Designing a nanobody against a MIP18 family-like protein

A glutamate on a helix of the target offers a nanobody both a charged tip for hydrogen bonding and a short carbon stem to lean on. The target is a MIP18 family-like domain-containing protein from unclassified Candidatus Peregrinibacteria. All structures and binding outcomes here come from computation, not experiment.

Target sequence: MARKHAKKQGSAKYWKELNKVVDPELNIGIVDLGLIYSIKIKDKNAVVTMTLTSPTCPMANLIIEQIENRMRTFTNLKNVQIEVVWDPPWDKSMINPEIREIMFGF

Starting nanobody: QVQLVESGGGLVRTGGSLRLSCAASGSTVSNLARKWYRQAPGLQREWIATIGSRGPNTYASSVEGRFTGSRENEETVYLYLNNLEPEDTAVYYCEVRDYQSLTSYWGQGTQVTVSS

A model of the two together, with the target as the first chain:
Amino acid sequence: MARKHAKKQGSAKYWKELNKVVDPELNIGIVDLGLIYSIKIKDKNAVVTMTLTSPTCPMANLIIEQIENRMRTFTNLKNVQIEVVWDPPWDKSMINPEIREIMFGF
Amino acid sequence: QVQLVESGGGLVRTGGSLRLSCAASGSTVSNLARKWYRQAPGLQREWIATIGSRGPNTYASSVEGRFTGSRENEETVYLYLNNLEPEDTAVYYCEVRDYQSLTSYWGQGTQVTVSS
């Protein structure tokens, strides 16, 4: 069965860079964790649509600051907006299957 | 209960400098990243700088090299505006966004006017 996380859109460089941000509790890159739903670039404006593992995630502000900082290393971007959404809600099936098997055995 | 107040705007000639300040009150948000925006009449609000909490400061390409941010303490950040040009004329705002509560807090803005 295909993974439930959204198919990557746009240049792979943005997805690769964002995966360097890790969830500090799980120590998994946030792209591998399935937290990034889309990255859209229009007229040098980036919108990153993402979620968190729960609405009460205590590390949300730290994670998102790291995401913004990494996106701003791309000098072709004028603005970066982070949009946090709860629909669809995250679940463990969104984790990269390779990582899920290694870390959780399923 | 969170309140942000910008100050330091004014009228300055081309080539001049100003220091803007943004004071935030509220224990849960004062140590978060502080963002600077500006809005010229009839235009959309534009991000220009982020003063990081634990990361580096970042700047829009339109102001990089001319504007410099610093954090004095958890409550107060500055934005130093150097080599000002007429197109820098705008109301300057600071924001803090708490992603835990999905709430943005904004100041009232401070006017910067650059004369030729």

Numbering runs sequentially along each chain rather than following an antibody scheme. The glutamate is the target's Glu65, which initially meets the binder's CDR2 loop, with target Asn61, Glu68 and Arg72 nearby. All changes are in the binder. Each mutant is built from and compared with the reference, the best design so far.

1. What happens with A33V in CDR1 and Y99R and L102N in CDR3? The result is a large predicted loss. In the reference, binder Tyr99 rests on target Ile64, Ile82 and Val84, Leu102 also covers Val84, and Ala33 grazes target Glu65. The mutant has no reliable pose, so its contacts are unknown, but charged and polar side chains plausibly suit this nonpolar patch badly.

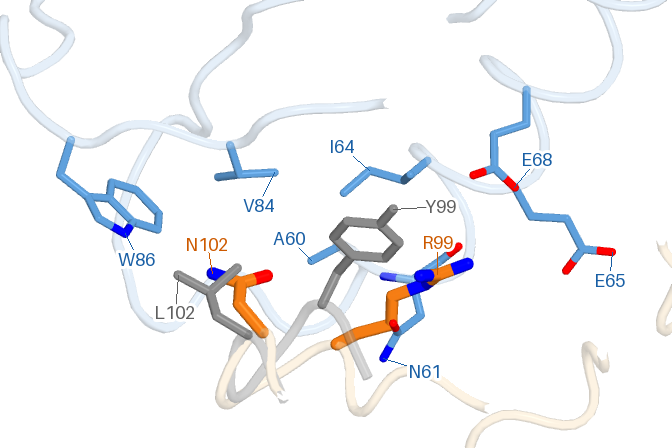
Y99R and L102N overlaid near target Asn61, Ile64 and Val84, with old side chains gray, new ones orange and target residues blue. Dashes in these pictures mark polar contacts in a single prediction; some don't hold up in repeat predictions, and the text doesn't count them.

2. How do S53N and T58W in CDR2 fare with Q100Y in CDR3? They are computed to be strongly unfavorable. Binder Ser53 hydrogen-bonds to target Glu65, Thr58 lies against target Arg72, and Gln100 bonds to the backbone of target Thr56 and Cys57. All the replacements are larger, so crowding may explain why no dependable pose emerges.

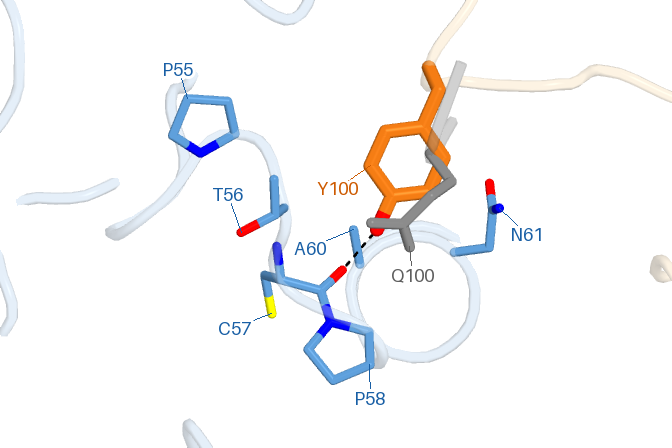
Q100Y beside target Thr56, Cys57 and Pro58.

3. What follows from L32R in CDR1 with Y99L and L102G in CDR3? This mutant is a much poorer predicted binder, with no settled placement. A charge replaces binder Leu32, which lies against target Asn61. Shrinking Tyr99 and stripping the side chain from Leu102 probably also removes cover from target Ile64 and Val84.

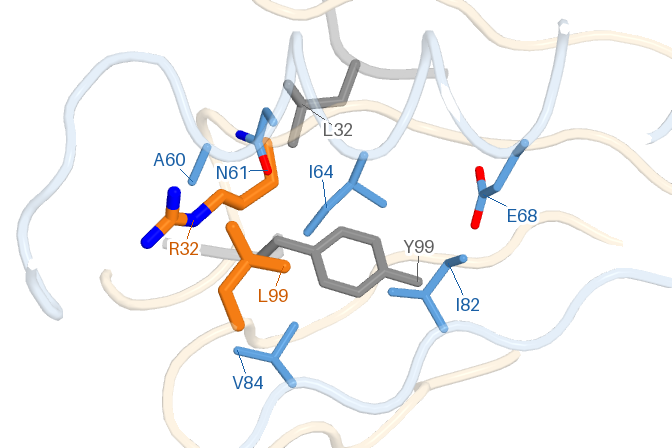
Y99L and L32R near target Asn61, Ile64 and Ile82.

4. What is the effect of G55L and T58S in CDR2 with Q100L in CDR3? A loss is predicted, though milder than the preceding ones. Binder Gly55 only brushes target Glu65 and Asn69. Serine offers target Arg72 less surface than Thr58 does, and leucine cannot reproduce Gln100's side-chain hydrogen bonding. With the pose uncertain, the cause stays open.

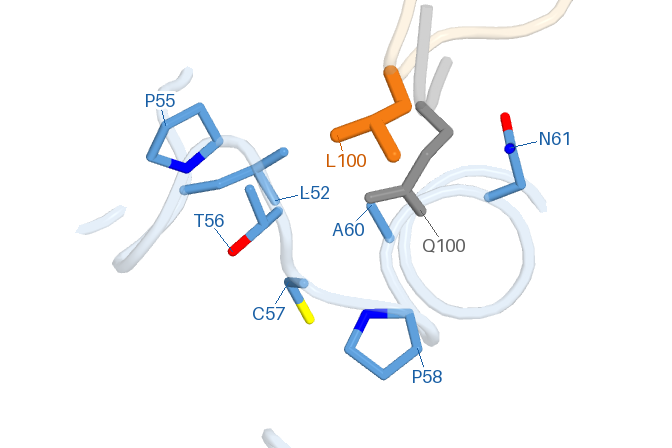
Q100L beside target Thr56, Cys57 and Ala60.

5. How does CDR2 respond to S53P, R54K and T58Y? The combination is computed to be highly unfavorable. Binder Ser53 and Arg54 both use their backbones to bond to target Glu65. Proline has neither a backbone NH nor serine's hydroxyl, which makes it a natural suspect, although a bulky tyrosine near target Arg72 could also unsettle the complex. No trustworthy pose remains.

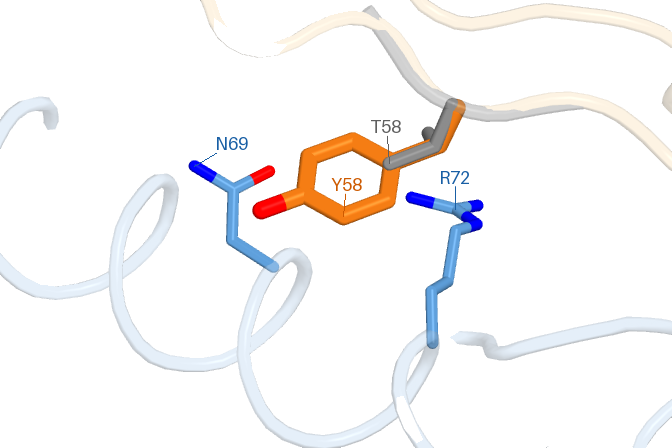
T58Y overlaid near target Asn69 and Arg72.

6. What do K35N in CDR1 and R54I and G55V in CDR2 bring? They bring a predicted gain, and this mutant becomes the reference. Like the arginine before it, binder Ile54 touches target Leu62 and bonds through its backbone to Glu65, but it also packs against Glu65 and Gln66. Val55 lies against target Glu65, Gln66 and Asn69, where glycine offered almost nothing, and binder Pro56 gains a backbone hydrogen bond to Asn69. Branched nonpolar side chains seem to fit the carbon stems of these polar helix residues. That may outweigh losing the salt bridge from binder Lys35 to target Glu68 and Tyr99's contact with target Val84.

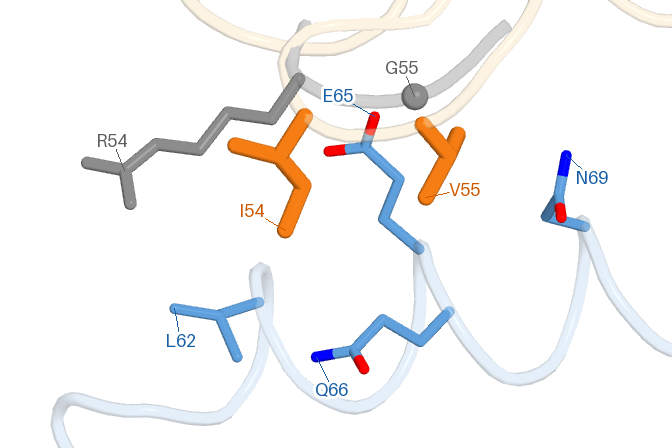
R54I and G55V against target Leu62, Glu65, Gln66 and Asn69.

7. Where do L32T in CDR1 and Y99M and Q100N in CDR3 lead? They lead to a large predicted loss. In the reference, binder Leu32 touches target Asn61, Tyr99 packs on target Ile64 and Ile82 and bonds to Asn61 and Glu68, and Gln100 reaches the backbone of target Cys57. Disturbing these together may remove too much support, and the mutant cannot be placed reliably.

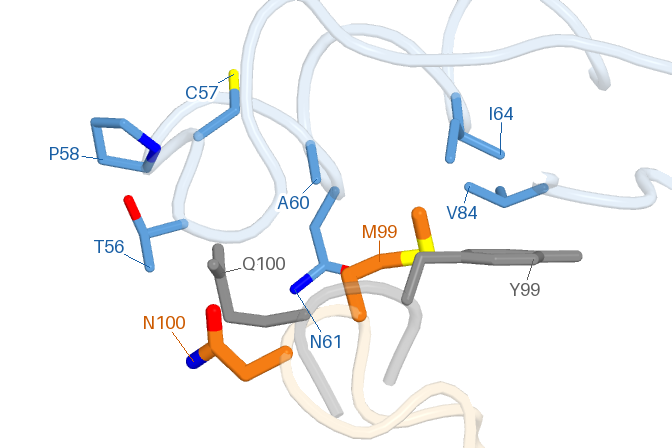
Y99M and Q100N overlaid near target Cys57, Asn61 and Ile64.

8. What about V55Y in CDR2 with Y99F and Q100I in CDR3? Predicted binding is far poorer, and the pose is unresolved. Phenylalanine keeps the ring of binder Tyr99 but lacks a hydroxyl to offer target Glu68, while isoleucine removes the amide that reaches target Cys57. Tyrosine may also be too large for Val55's place on the helix.

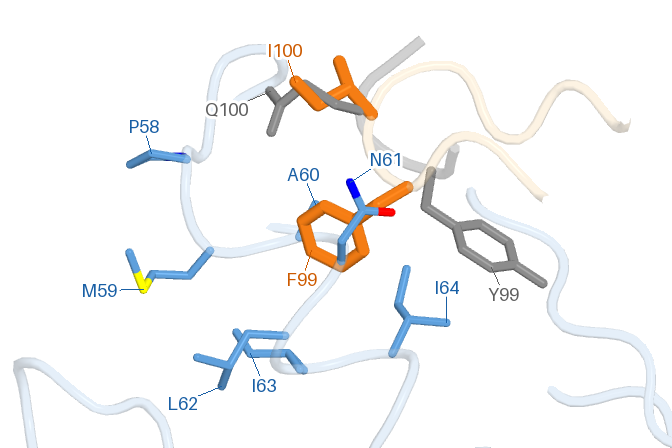
Y99F and Q100I overlaid near target Ala60, Asn61 and Ile64.

9. How do P56H in CDR2 and D98H and Q100W in CDR3 compare? The mutant is a much poorer predicted binder. Binder Pro56, Asp98 and Gln100 make hydrogen bonds to target Asn69, Asn61 and Cys57, respectively. Aromatic side chains could disrupt that geometry, and removing proline may loosen CDR2, but there is no credible pose to confirm either idea.

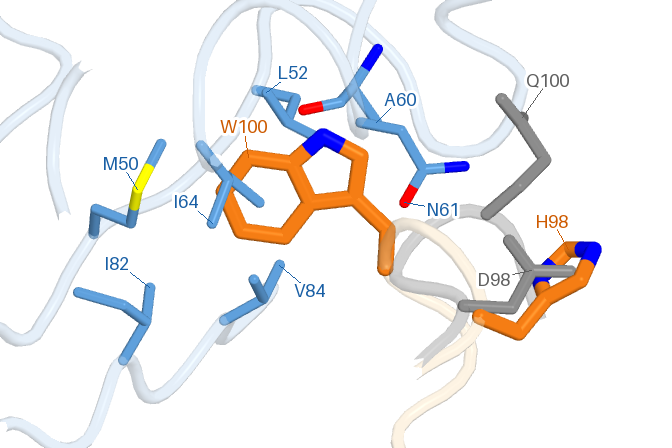
Q100W and D98H overlaid near target Leu52, Ala60 and Asn61.

10. What results from R97Q, Y99M and L102H, all in CDR3? The predicted loss is large. Binder Arg97 has only a glancing contact with target Asn61, whereas Tyr99 and Leu102 cover target Ile64, Ile82 and Val84. Giving up the tyrosine ring while making position 102 more polar may weaken that cover. The mutant's placement is too uncertain to tell.

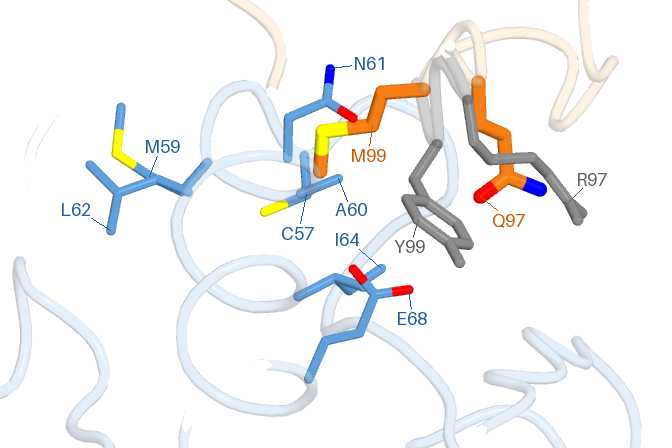
Y99M and R97Q overlaid near target Asn61, Ile64 and Glu68.

11. What happens when L32T in CDR1 and Y99M in CDR3 are joined by T103R, also in CDR3? A large gain is predicted, and this mutant becomes the reference. The nanobody shifts on the target. Thr32 only skims target Asn61, and Met99 packs against it without the tyrosine's other contacts. Binder Pro56 and Asp98 lose their hydrogen bonds, and Thr58 lifts off target Arg72. In exchange, binder Asn35 bonds to Arg72, while framework Arg45 and Glu46 reach target Asn79 and Lys78. Binder Arg97 now engages target Asn61, Ile64 and Glu68. Mutant 7 shares L32T and Y99M, so their effect depends on the accompanying change. Neither threonine nor arginine at position 103 holds a steady contact, so any role it has is probably indirect.

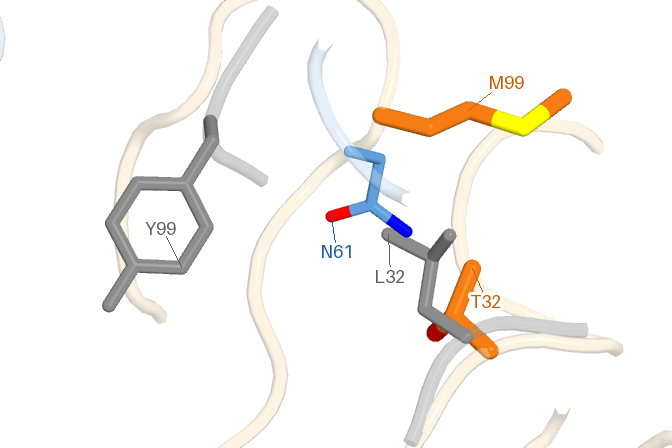
Y99M and L32T overlaid beside target Asn61.

12. How do T50N and S53V in CDR2 fare with R97H in CDR3? They are computed to be very unfavorable, and no clear pose survives. Binder Arg97 forms a salt bridge with target Glu68, bonds to Asn61 and packs along Ile64. Histidine is shorter and mostly neutral, so it is unlikely to do all this. The mutant also gives up the hydroxyls of binder Thr50 and Ser53, which bond to target Arg72 and Glu65.

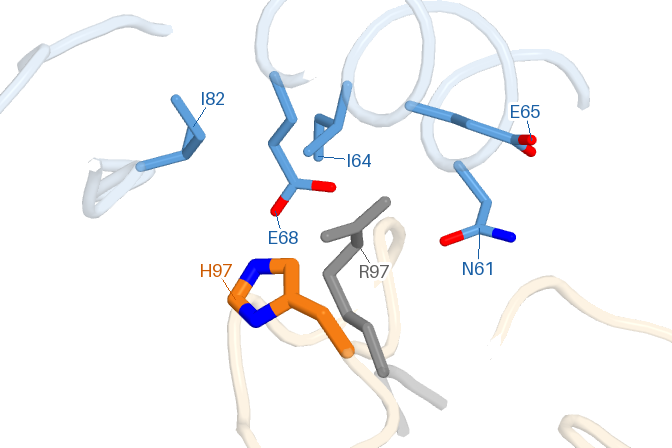
R97H overlaid near target Asn61, Ile64 and Glu68.

13. What comes of I54T and V55P in CDR2 with R97T in CDR3? A steep loss is predicted. Binder Ile54 and Val55 both now bond through their backbones to target Glu65. Proline cannot donate such a bond, threonine offers target Leu62 less nonpolar surface, and Thr97 has no charge for target Glu68. Any of these could account for the lack of a firm pose.

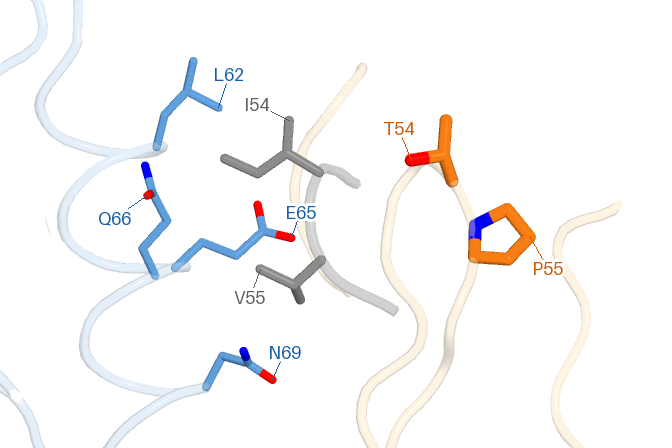
I54T and V55P overlaid near target Leu62, Glu65, Gln66 and Asn69.

14. What is the outcome of A33T in CDR1, I54H in CDR2 and R97Y in CDR3? This is a far poorer predicted binder, with an indeterminate pose. Binder Ala33 sits against target Glu65, perhaps with little room to grow. Histidine changes the shape and polarity of Ile54's contact with the helix, and tyrosine cannot supply Arg97's salt bridge to target Glu68.

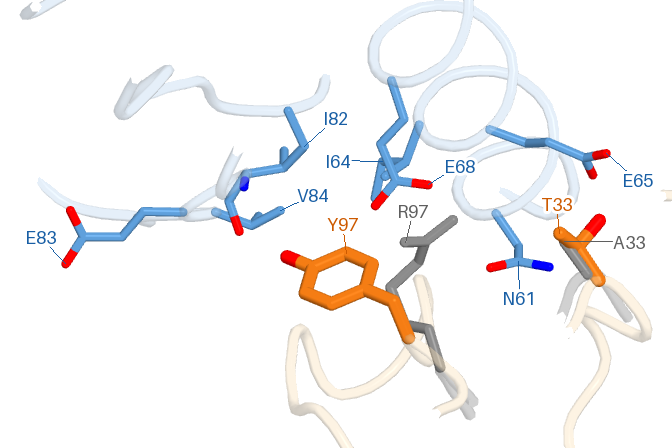
R97Y and A33T overlaid near target Asn61, Glu65 and Glu68.

15. How does CDR2 take G52Q, V55Y and T58L? The changes are computed to be strongly unfavorable. Binder Gly52 and Thr58 lie at the edge of contact with target Glu65 and Asn69, and Val55 already fits against both. Extra bulk may push the loop away, and the mutant has no assured placement. V55Y also appears in mutant 8, but neither case isolates it.

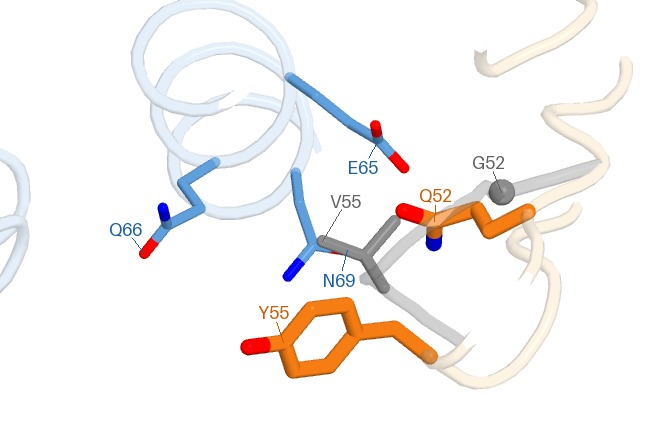
V55Y and G52Q overlaid near target Glu65, Gln66 and Asn69.

16. What follows from T32L in CDR1, T50I in CDR2 and L102G in CDR3? The predicted loss is again large, and the pose is in doubt. T32L restores the starting residue near target Asn61. Isoleucine cannot keep binder Thr50's hydrogen bond to target Arg72, and glycine presumably leaves bare the patch of target Ala60, Ile64 and Val84 that Leu102 covers.

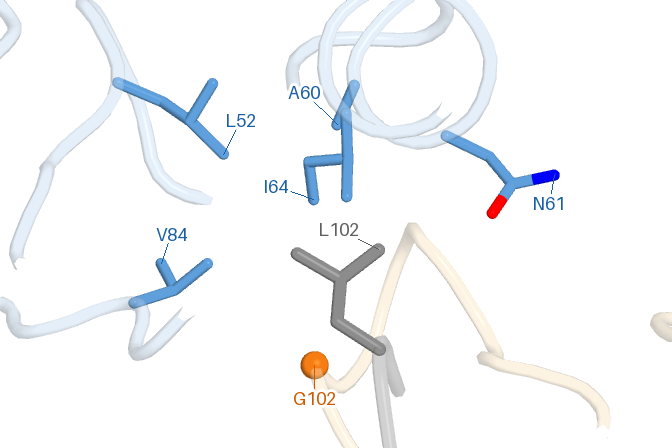
L102G overlaid near target Ala60, Ile64 and Val84.

17. What do N31G in CDR1 and Q100N and S101T in CDR3 do? They are computed to be favorable, and this mutant becomes the reference. None of these positions touches the target steadily before or after, so contacts do not explain the gain, and an effect on loop shape is only a guess. Q100N, part of a predicted loss in mutant 7, is at least tolerated here, where Gln100 no longer bonds to the target.

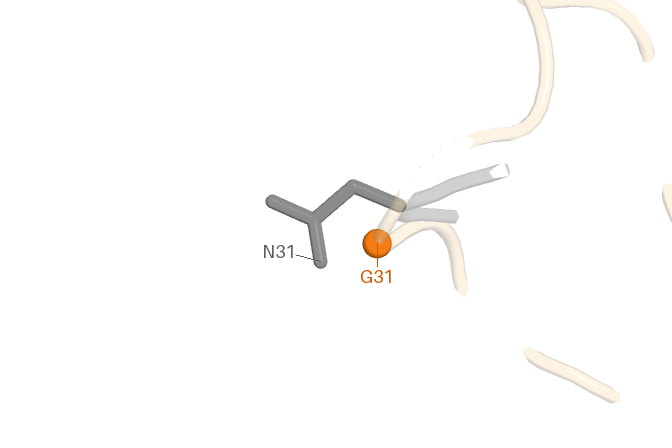
N31G, with no target residue close enough to be drawn.

18. What happens with N35K in CDR1, I54V in CDR2 and R97P in CDR3? The mutant is a much poorer predicted binder, without a convincing pose. Lysine returns to a position where binder Asn35 now bonds to target Arg72, so like charges may repel. Valine trims Ile54's packing surface near target Leu62, and proline removes the side chain that pairs with target Glu68.

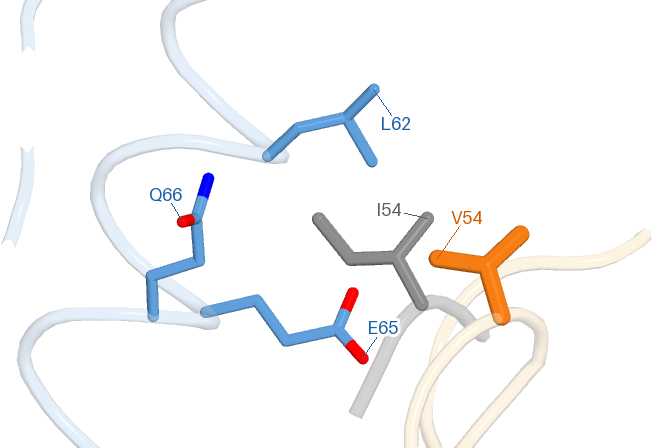
I54V overlaid near target Leu62, Glu65 and Gln66.

The best design overall is mutant 17, a far better predicted binder than the start, with a confidently modelled interface. It carries K35N, R54I and G55V, then L32T, Y99M and T103R, and finally N31G, Q100N and S101T.

Final nanobody: QVQLVESGGGLVRTGGSLRLSCAASGSTVSGTARNWYRQAPGLQREWIATIGSIVPNTYASSVEGRFTGSRENEETVYLYLNNLEPEDTAVYYCEVRDMNTLRSYWGQGTQVTVSS

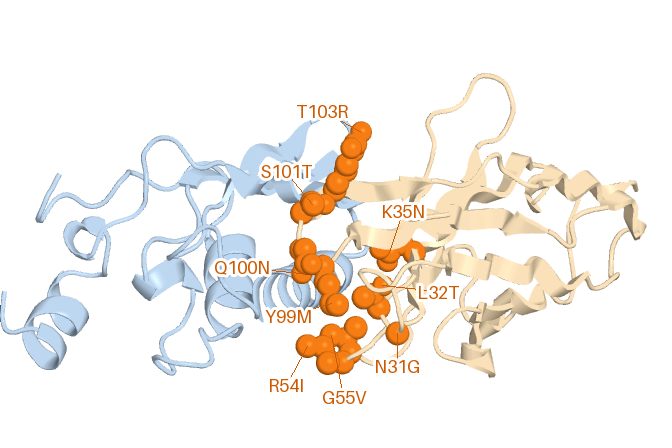
The whole final complex, with the target pale blue, the binder pale orange and side chains that differ from the start as orange spheres.

The predictions favor a binder that follows the target's helical surface from Ala60 to Arg72. Around target Glu65, they favor a small Ala33, a hydroxyl at Ser53, and branched nonpolar Ile54 and Val55, whose backbones bond to the glutamate while their side chains span Leu62, Gln66 and Asn69. In CDR3, a long, positive Arg97 links target Asn61, Ile64 and Glu68, while nonpolar Met99 and Leu102 cover Asn61, with the leucine also reaching Ala60 and Ile64. Target Arg72 takes neutral hydrogen-bonding partners in binder Asn35, Tyr37 and Thr50, plus packing from Trp47. Binder framework residues 44 to 47 extend the interface to target Asn45, Lys78 and Asn79.

The predictions argue against proline at binder positions 53 and 55, bulky additions to CDR2, positive charge facing target Arg72, replacing Arg97, and making Leu102 polar or tiny. Because every mutant combines several changes, these are inferences from groups, and each applies to the pose in which it arises.